# Nanobody substitutions against a Butyrivibrio nucleotidyltransferase domain

The target was a nucleotidyltransferase domain-containing protein from an unclassified Butyrivibrio.

Target sequence: MCKVVDVTIRNRNVRVADIKRKYLDNIVASAEECKYIDKVVLFGSSIEDRCTEESDIDIAVFGNQSKGKVLTSKQFMKFADELAEFDDFLQSYDILYFKTGKEDNSAIMAEINKGEVLYVRE

Starting nanobody (VHH), numbered sequentially rather than by an antibody scheme: EVQLVESGGGLVQPGGSLTLSCAASGFTASETFNAWYRQAPGKKRELVAAIDDDGEADYMDSVKGRFTISRDNAKNSVYLQMNSLRAEDTAVYYCARLRLYSLNPDSWGQGTLVTVSS

Binding was never measured; every structure and outcome here is a computed prediction.

## CDR1 and CDR2 at the target's K67 helix

The first step was F33V/Y59I. Binder F33, in CDR1, rested against target K67, while Y59, in CDR2, only grazed target T72. In the prediction, the variant behaved as a severely compromised binder, so the starting design remained the parent sequence for the next step. No reliable binding pose emerged. Valine may have been too short to cover the hydrocarbon stem of the lysine, although Y59I could also have contributed.

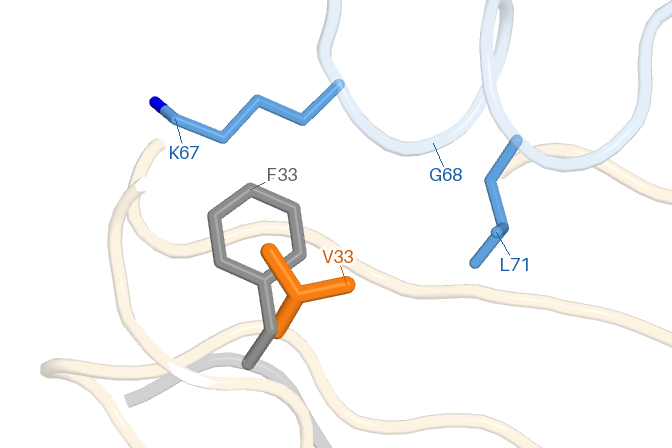
F33V near target K67, G68 and L71, with the old side chain in gray, the new one in orange and target residues in blue. The close-ups each come from a single predicted structure, whose polar contacts are dashed; the description keeps to bonds found in a majority of the models.

F33Y/D58R added a hydroxyl to the ring on target K67 and reversed the charge of a CDR2 residue lying against target G68. The computed verdict was detrimental. Y33 and R58 kept those partners, and binder N104 gained a hydrogen bond to the backbone of target I95, so the contacts did not explain the loss. Arginine may have been unwelcome near the positive charges of target K67 and K69.

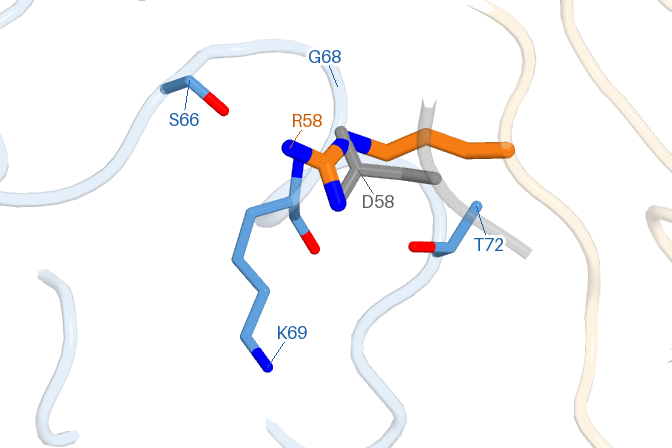
D58R beside target S66, G68, K69 and T72.

## CDR3 between the target's helix and strand

L100W/S102Y/L103W put large aromatics into CDR3. Binder L100 and S102 had hydrogen-bonded to target K67 through their backbones, and L103 had nestled among target K67, L71, F76, I95 and Y97. Predicted binding after this step was sharply reduced. The backbone bonds survived, and Y102 reached target L96. W103 added target V70 and a backbone hydrogen bond with I95, but lost K67 and Y97. Tryptophan may have been too bulky to sit as leucine had in this largely hydrophobic pocket, though its effect was not isolated.

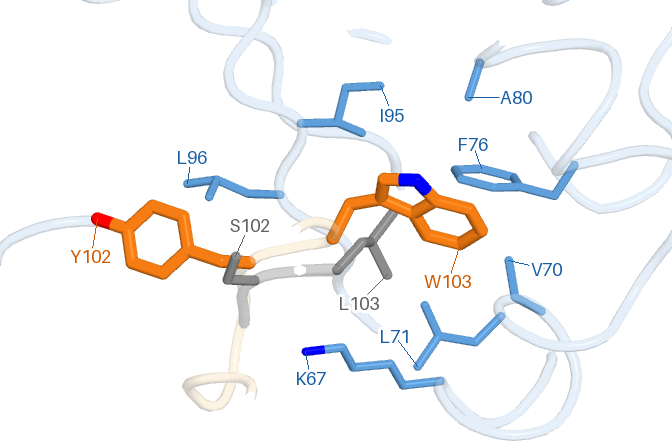
L103W and S102Y among target K67, V70, L71, F76, I95 and L96.

F33M/S102P changed both the ring against target K67 and a residue whose backbone bonded to that lysine. The variant was expected to bind far less tightly than the parent sequence. It could not be placed on the target with confidence. Proline restricts the backbone and lacks an amide hydrogen, so it may have distorted CDR3, with the lost ring a possible further cost.

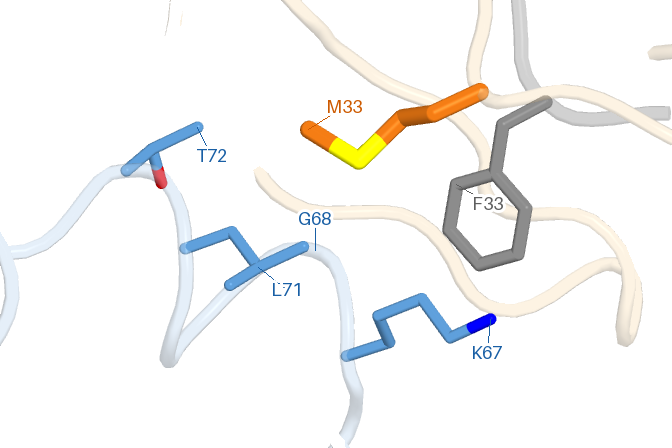
F33M near target K67, G68, L71 and T72.

F33E/Y101I/S102E altered the same two partners of target K67, along with binder Y101. That tyrosine lay against target L96, F98, D104 and I108, hydrogen-bonded to D104, and paired backbone to backbone with Y97. The binder bearing these substitutions greatly underperformed the parent sequence in the prediction. Its position on the target was unresolved. Any attraction between the glutamates and the lysine apparently could not make up for the packing that the rings had provided.

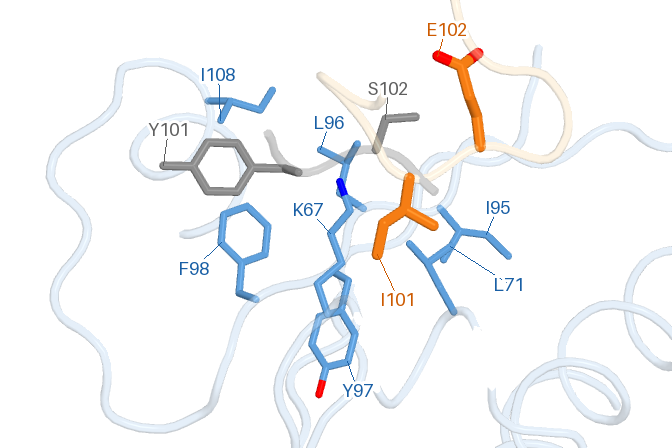
Y101I and S102E laid onto the parent sequence's pose, with target K67, L96, Y97, F98 and I108.

Y59Q/S102I replaced the tyrosine that brushed target T72 and the serine bonded through its backbone to target K67. As modelled, the variant behaved as a much poorer binder. No dependable complex formed, even with binder F33 and Y101 intact. The loop may have needed a small, adaptable residue at 102, or Y59 may have supported the nanobody's own structure.

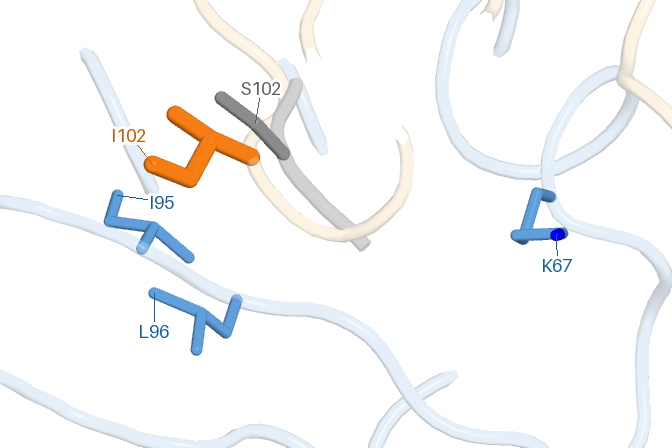
S102I beside target K67, I95 and L96.

F33H/L100D/Y101F changed two binder residues that engaged target K67 and removed the hydroxyl from the tyrosine bonded to target D104. The predicted effect was detrimental. H33 and D100 kept their contacts with K67. F101 retained its packing and backbone pairing and added target S106, but lost the hydrogen bond to D104, while binder L103 slipped away from target I95. The missing bond was a plausible cause, since phenylalanine has no side-chain donor to offer, but the other substitutions could have shared the blame.

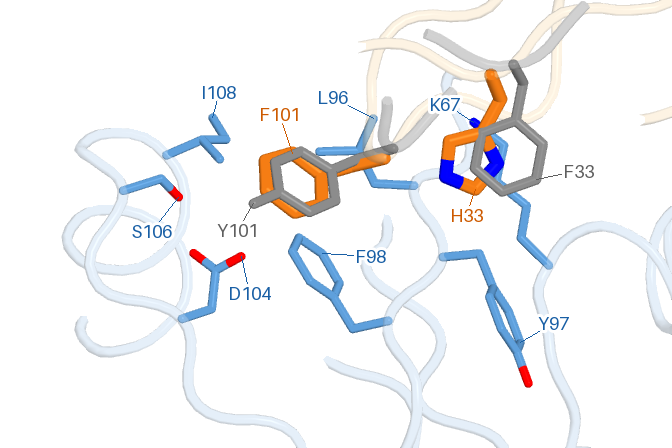
Y101F and F33H with target K67, L96, F98, D104, S106 and I108.

## CDR2 and its neighboring loops

D58F/R99W/Y101V replaced the aspartate on target G68, an arginine whose backbone bonded to target K67, and the tyrosine on the target strand. This variant was predicted to bind much less tightly than the parent sequence. There was no trustworthy pose from which to read contacts. Valine probably could not span the surface from target L96 to I108, and the new aromatics may have added crowding.

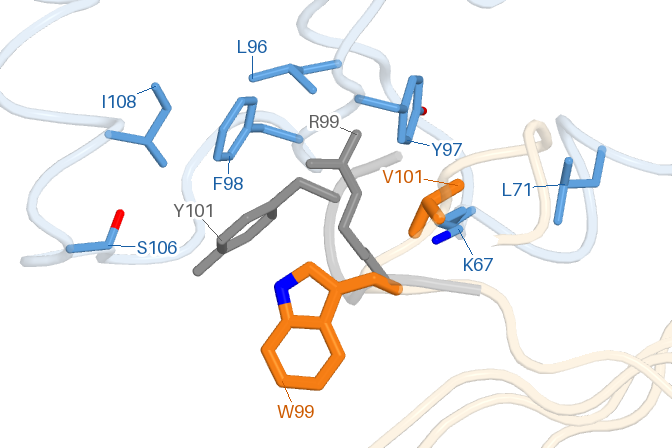
Y101V and R99W laid onto the parent sequence's pose, with target K67, L71, L96, Y97, F98 and I108.

D58E/Y101L lengthened the acid against target G68 and put leucine in place of the ring covering target L96, F98, D104 and I108. The binder bearing this pair was computed to underperform the parent sequence. E58 additionally reached target K69 and T72. L101 kept the backbone pairing with target Y97 but packed only against target F98, suggesting that the extra reach along the helix did not repay the loss at the strand.

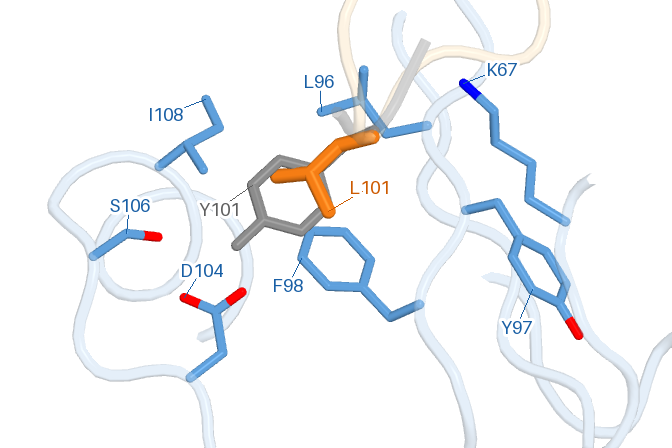
Y101L with target L96, Y97, F98, D104 and I108.

F33L/D58N exchanged the ring on target K67 for an aliphatic side chain and neutralized the aspartate on target G68. The variant behaved in the model as a binder roughly equivalent to the parent sequence, and was not carried forward. L33 touched target K67 and L71, N58 touched target G68, K69 and T72, and binder E56 gained a hydrogen bond to target S66. However, binder L103 lost target I95. Either both substitutions were tolerated or their effects cancelled.

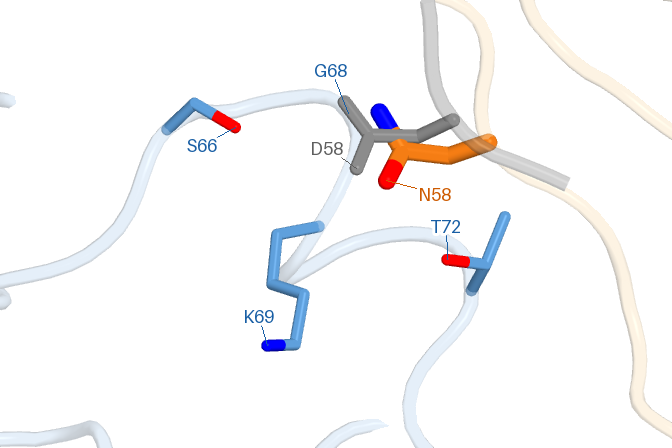
D58N beside target S66, G68, K69 and T72.

## CDR3 from position 98 to 101

L98F/R99E/L100E rewrote the early part of CDR3. Binder L98 had made only glancing contact with target K67 and L71, while R99 and L100 had bonded to K67 through their backbones. The computed verdict was beneficial, and this variant became the parent sequence.

Binder F98 now packed against target K67 and L71, and binder E56 hydrogen-bonded to target S66. E99 merely skimmed K67, and E100 had no consistent target partner, so their former backbone bonds appeared dispensable in this setting. The larger ring probably filled space that leucine had left open, and the added negative charge may have suited the lysine-rich helix from a distance. The substitutions arrived together, so none could be credited alone.

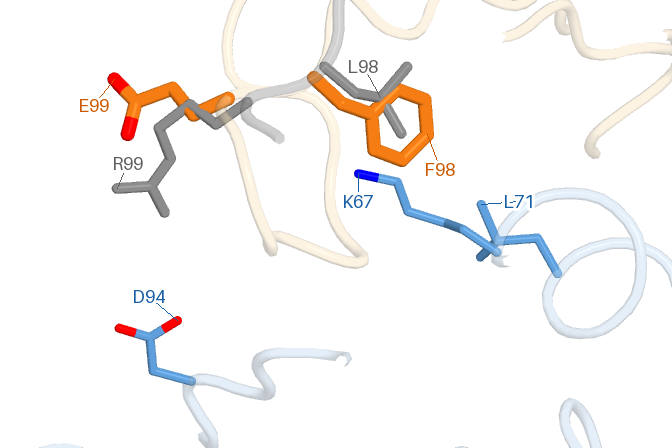
L98F and R99E near target K67, L71 and D94.

D58E/Y101L was then repeated on the new parent sequence, where D58 still touched target G68 and Y101 still covered the strand and bonded to target D104. Predicted binding after the pair was greatly reduced. L101 again kept only its contacts with target Y97 and F98, and E58 touched target G68 and K69. Binder N104 gained a hydrogen bond to the backbone of target Y93, but binder E56 lost its bond to target S66. Setbacks in both backgrounds suggested a lasting need for the tyrosine, although D58E accompanied its removal each time.

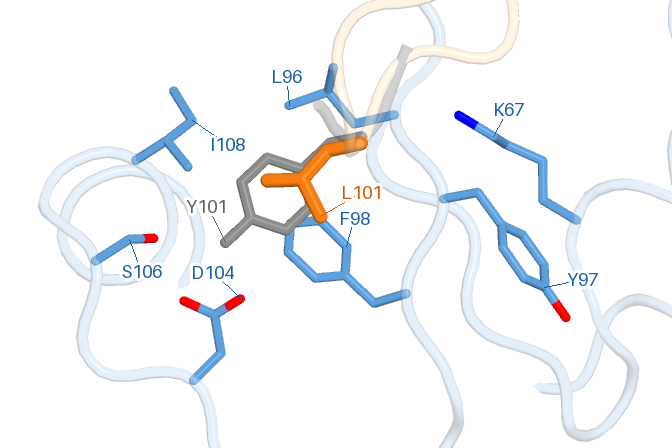
Y101L in the new parent sequence, with target L96, Y97, F98, D104 and I108.

## Position 33 and the helix face

F33Q/D58T replaced a ring that now spanned target K67, G68 and L71, together with the aspartate on G68. The variant was expected to bind far more weakly than the parent sequence. Q33 packed against target K67 and hydrogen-bonded to it, but gave up G68 and L71. T58 stayed on G68, and the bond from binder E56 to target S66 disappeared. A new polar bond seemed a poor trade for broad nonpolar coverage of the helix.

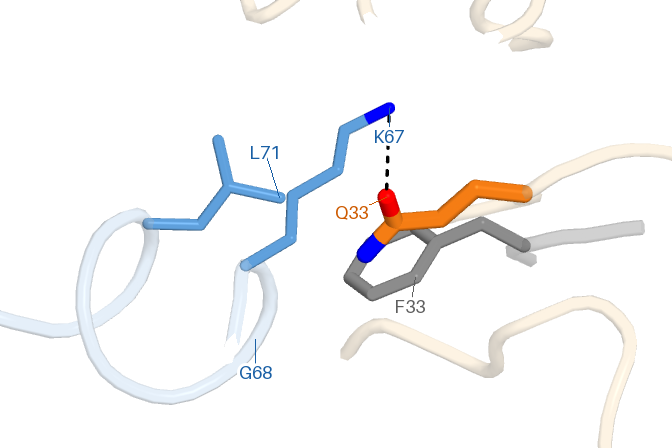
F33Q beside target K67, G68 and L71.

F33R/Y101V/N104M replaced the ring on that helix, the tyrosine on the target strand, and an asparagine that scarcely reached target Y93. In the prediction, the binder bearing these substitutions fell far short of the parent sequence. It found no convincing pose, plausibly because aromatic packing had been removed from both sides of the site at once.

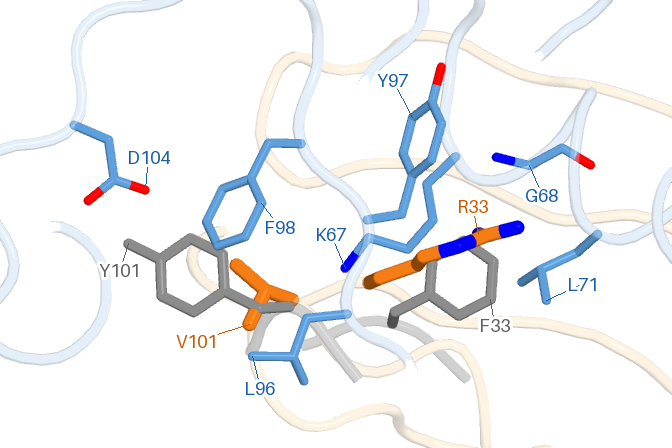
Y101V and F33R with target K67, G68, L71, L96, Y97, F98 and D104.

F33R/Y59N made the same exchange against target K67, G68 and L71, this time also changing the tyrosine at the edge of target T72. The modelled variant behaved as a badly compromised binder. Its placement was uncertain even though CDR3 was untouched. Arginine beside target K67 could have brought repulsion as well as poorer packing, though a cost from Y59N could not be excluded.

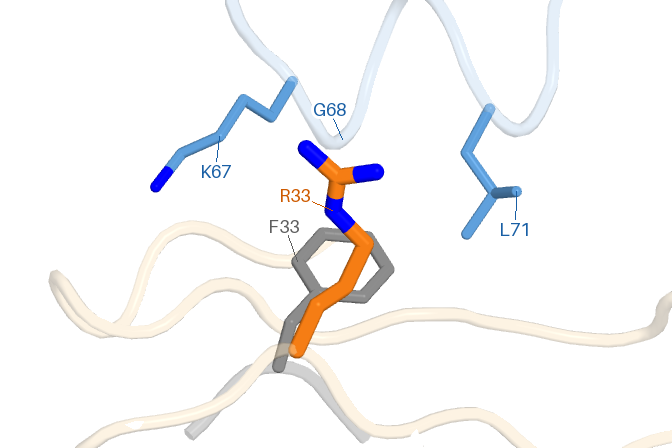
F33R near target K67, G68 and L71.

## CDR2 and the pocket around position 103

D58N/L103M changed the aspartate on target G68 and the leucine among target K67, L71, F76, I95 and Y97. In this parent sequence, L103 also paired backbone to backbone with I95. The predicted verdict was beneficial, and both substitutions were kept.

N58 added contact with target T72, while M103 preserved all of leucine's interactions and also reached target V70. Unbranched, flexible methionine probably followed the shape of the pocket, whereas tryptophan had reached V70 while losing K67 and Y97. Neither substitution was tested alone, so the gain belonged to the pair.

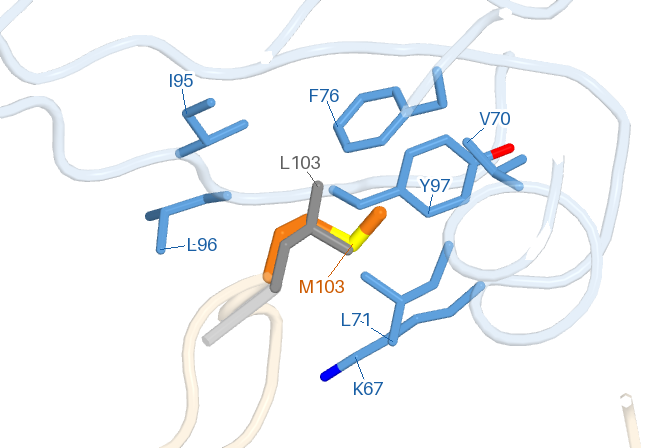
L103M among target K67, V70, L71, F76, I95 and Y97.

## The whole interface

The best design overall carried D58N/L98F/R99E/L100E/L103M and was predicted to be a far better binder than the starting nanobody, with a confidently modelled interface.

Final sequence: EVQLVESGGGLVQPGGSLTLSCAASGFTASETFNAWYRQAPGKKRELVAAIDDDGEANYMDSVKGRFTISRDNAKNSVYLQMNSLRAEDTAVYYCARFEEYSMNPDSWGQGTLVTVSS

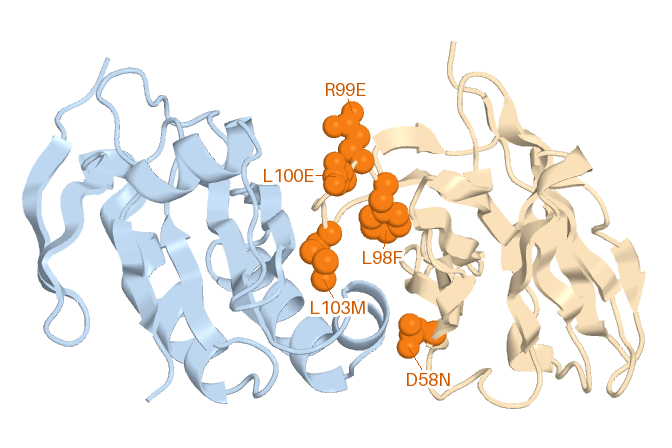
The final complex, with the target in pale blue, the binder in pale orange and side chains that differ from the start as orange spheres.

The predictions favored a binder that held both the target's K67 helix and the neighboring strand. On the helix, they favored phenylalanines at binder positions 33 and 98, together covering target K67, G68 and L71; leucine at 33 was tolerated alongside D58N. On the strand, they favored tyrosine at 101, which combined broad packing, backbone pairing with target Y97 and a hydrogen bond to target D104. Between the two, the preferred arrangement was serine at 102 and a flexible hydrophobic side chain at 103, with methionine in the best design. Glutamates suited 99 and 100 when introduced with L98F.

Around that core, binder N58 lay against target G68 and T72, and binder E56 bonded to target S66. The framework also took part, though it was never varied: binder L47 and M60 together covered target L71, T72 and M77, while binder K44 and D61 formed salt bridges with target D81 and K74, respectively.

The predictions disfavored variants with small, polar or charged residues at 33, arginine or phenylalanine at 58, tryptophan at 103, or any of the tested replacements for Y59, Y101 and S102. Each came with other substitutions, so these are choices to treat with caution rather than individually established causes.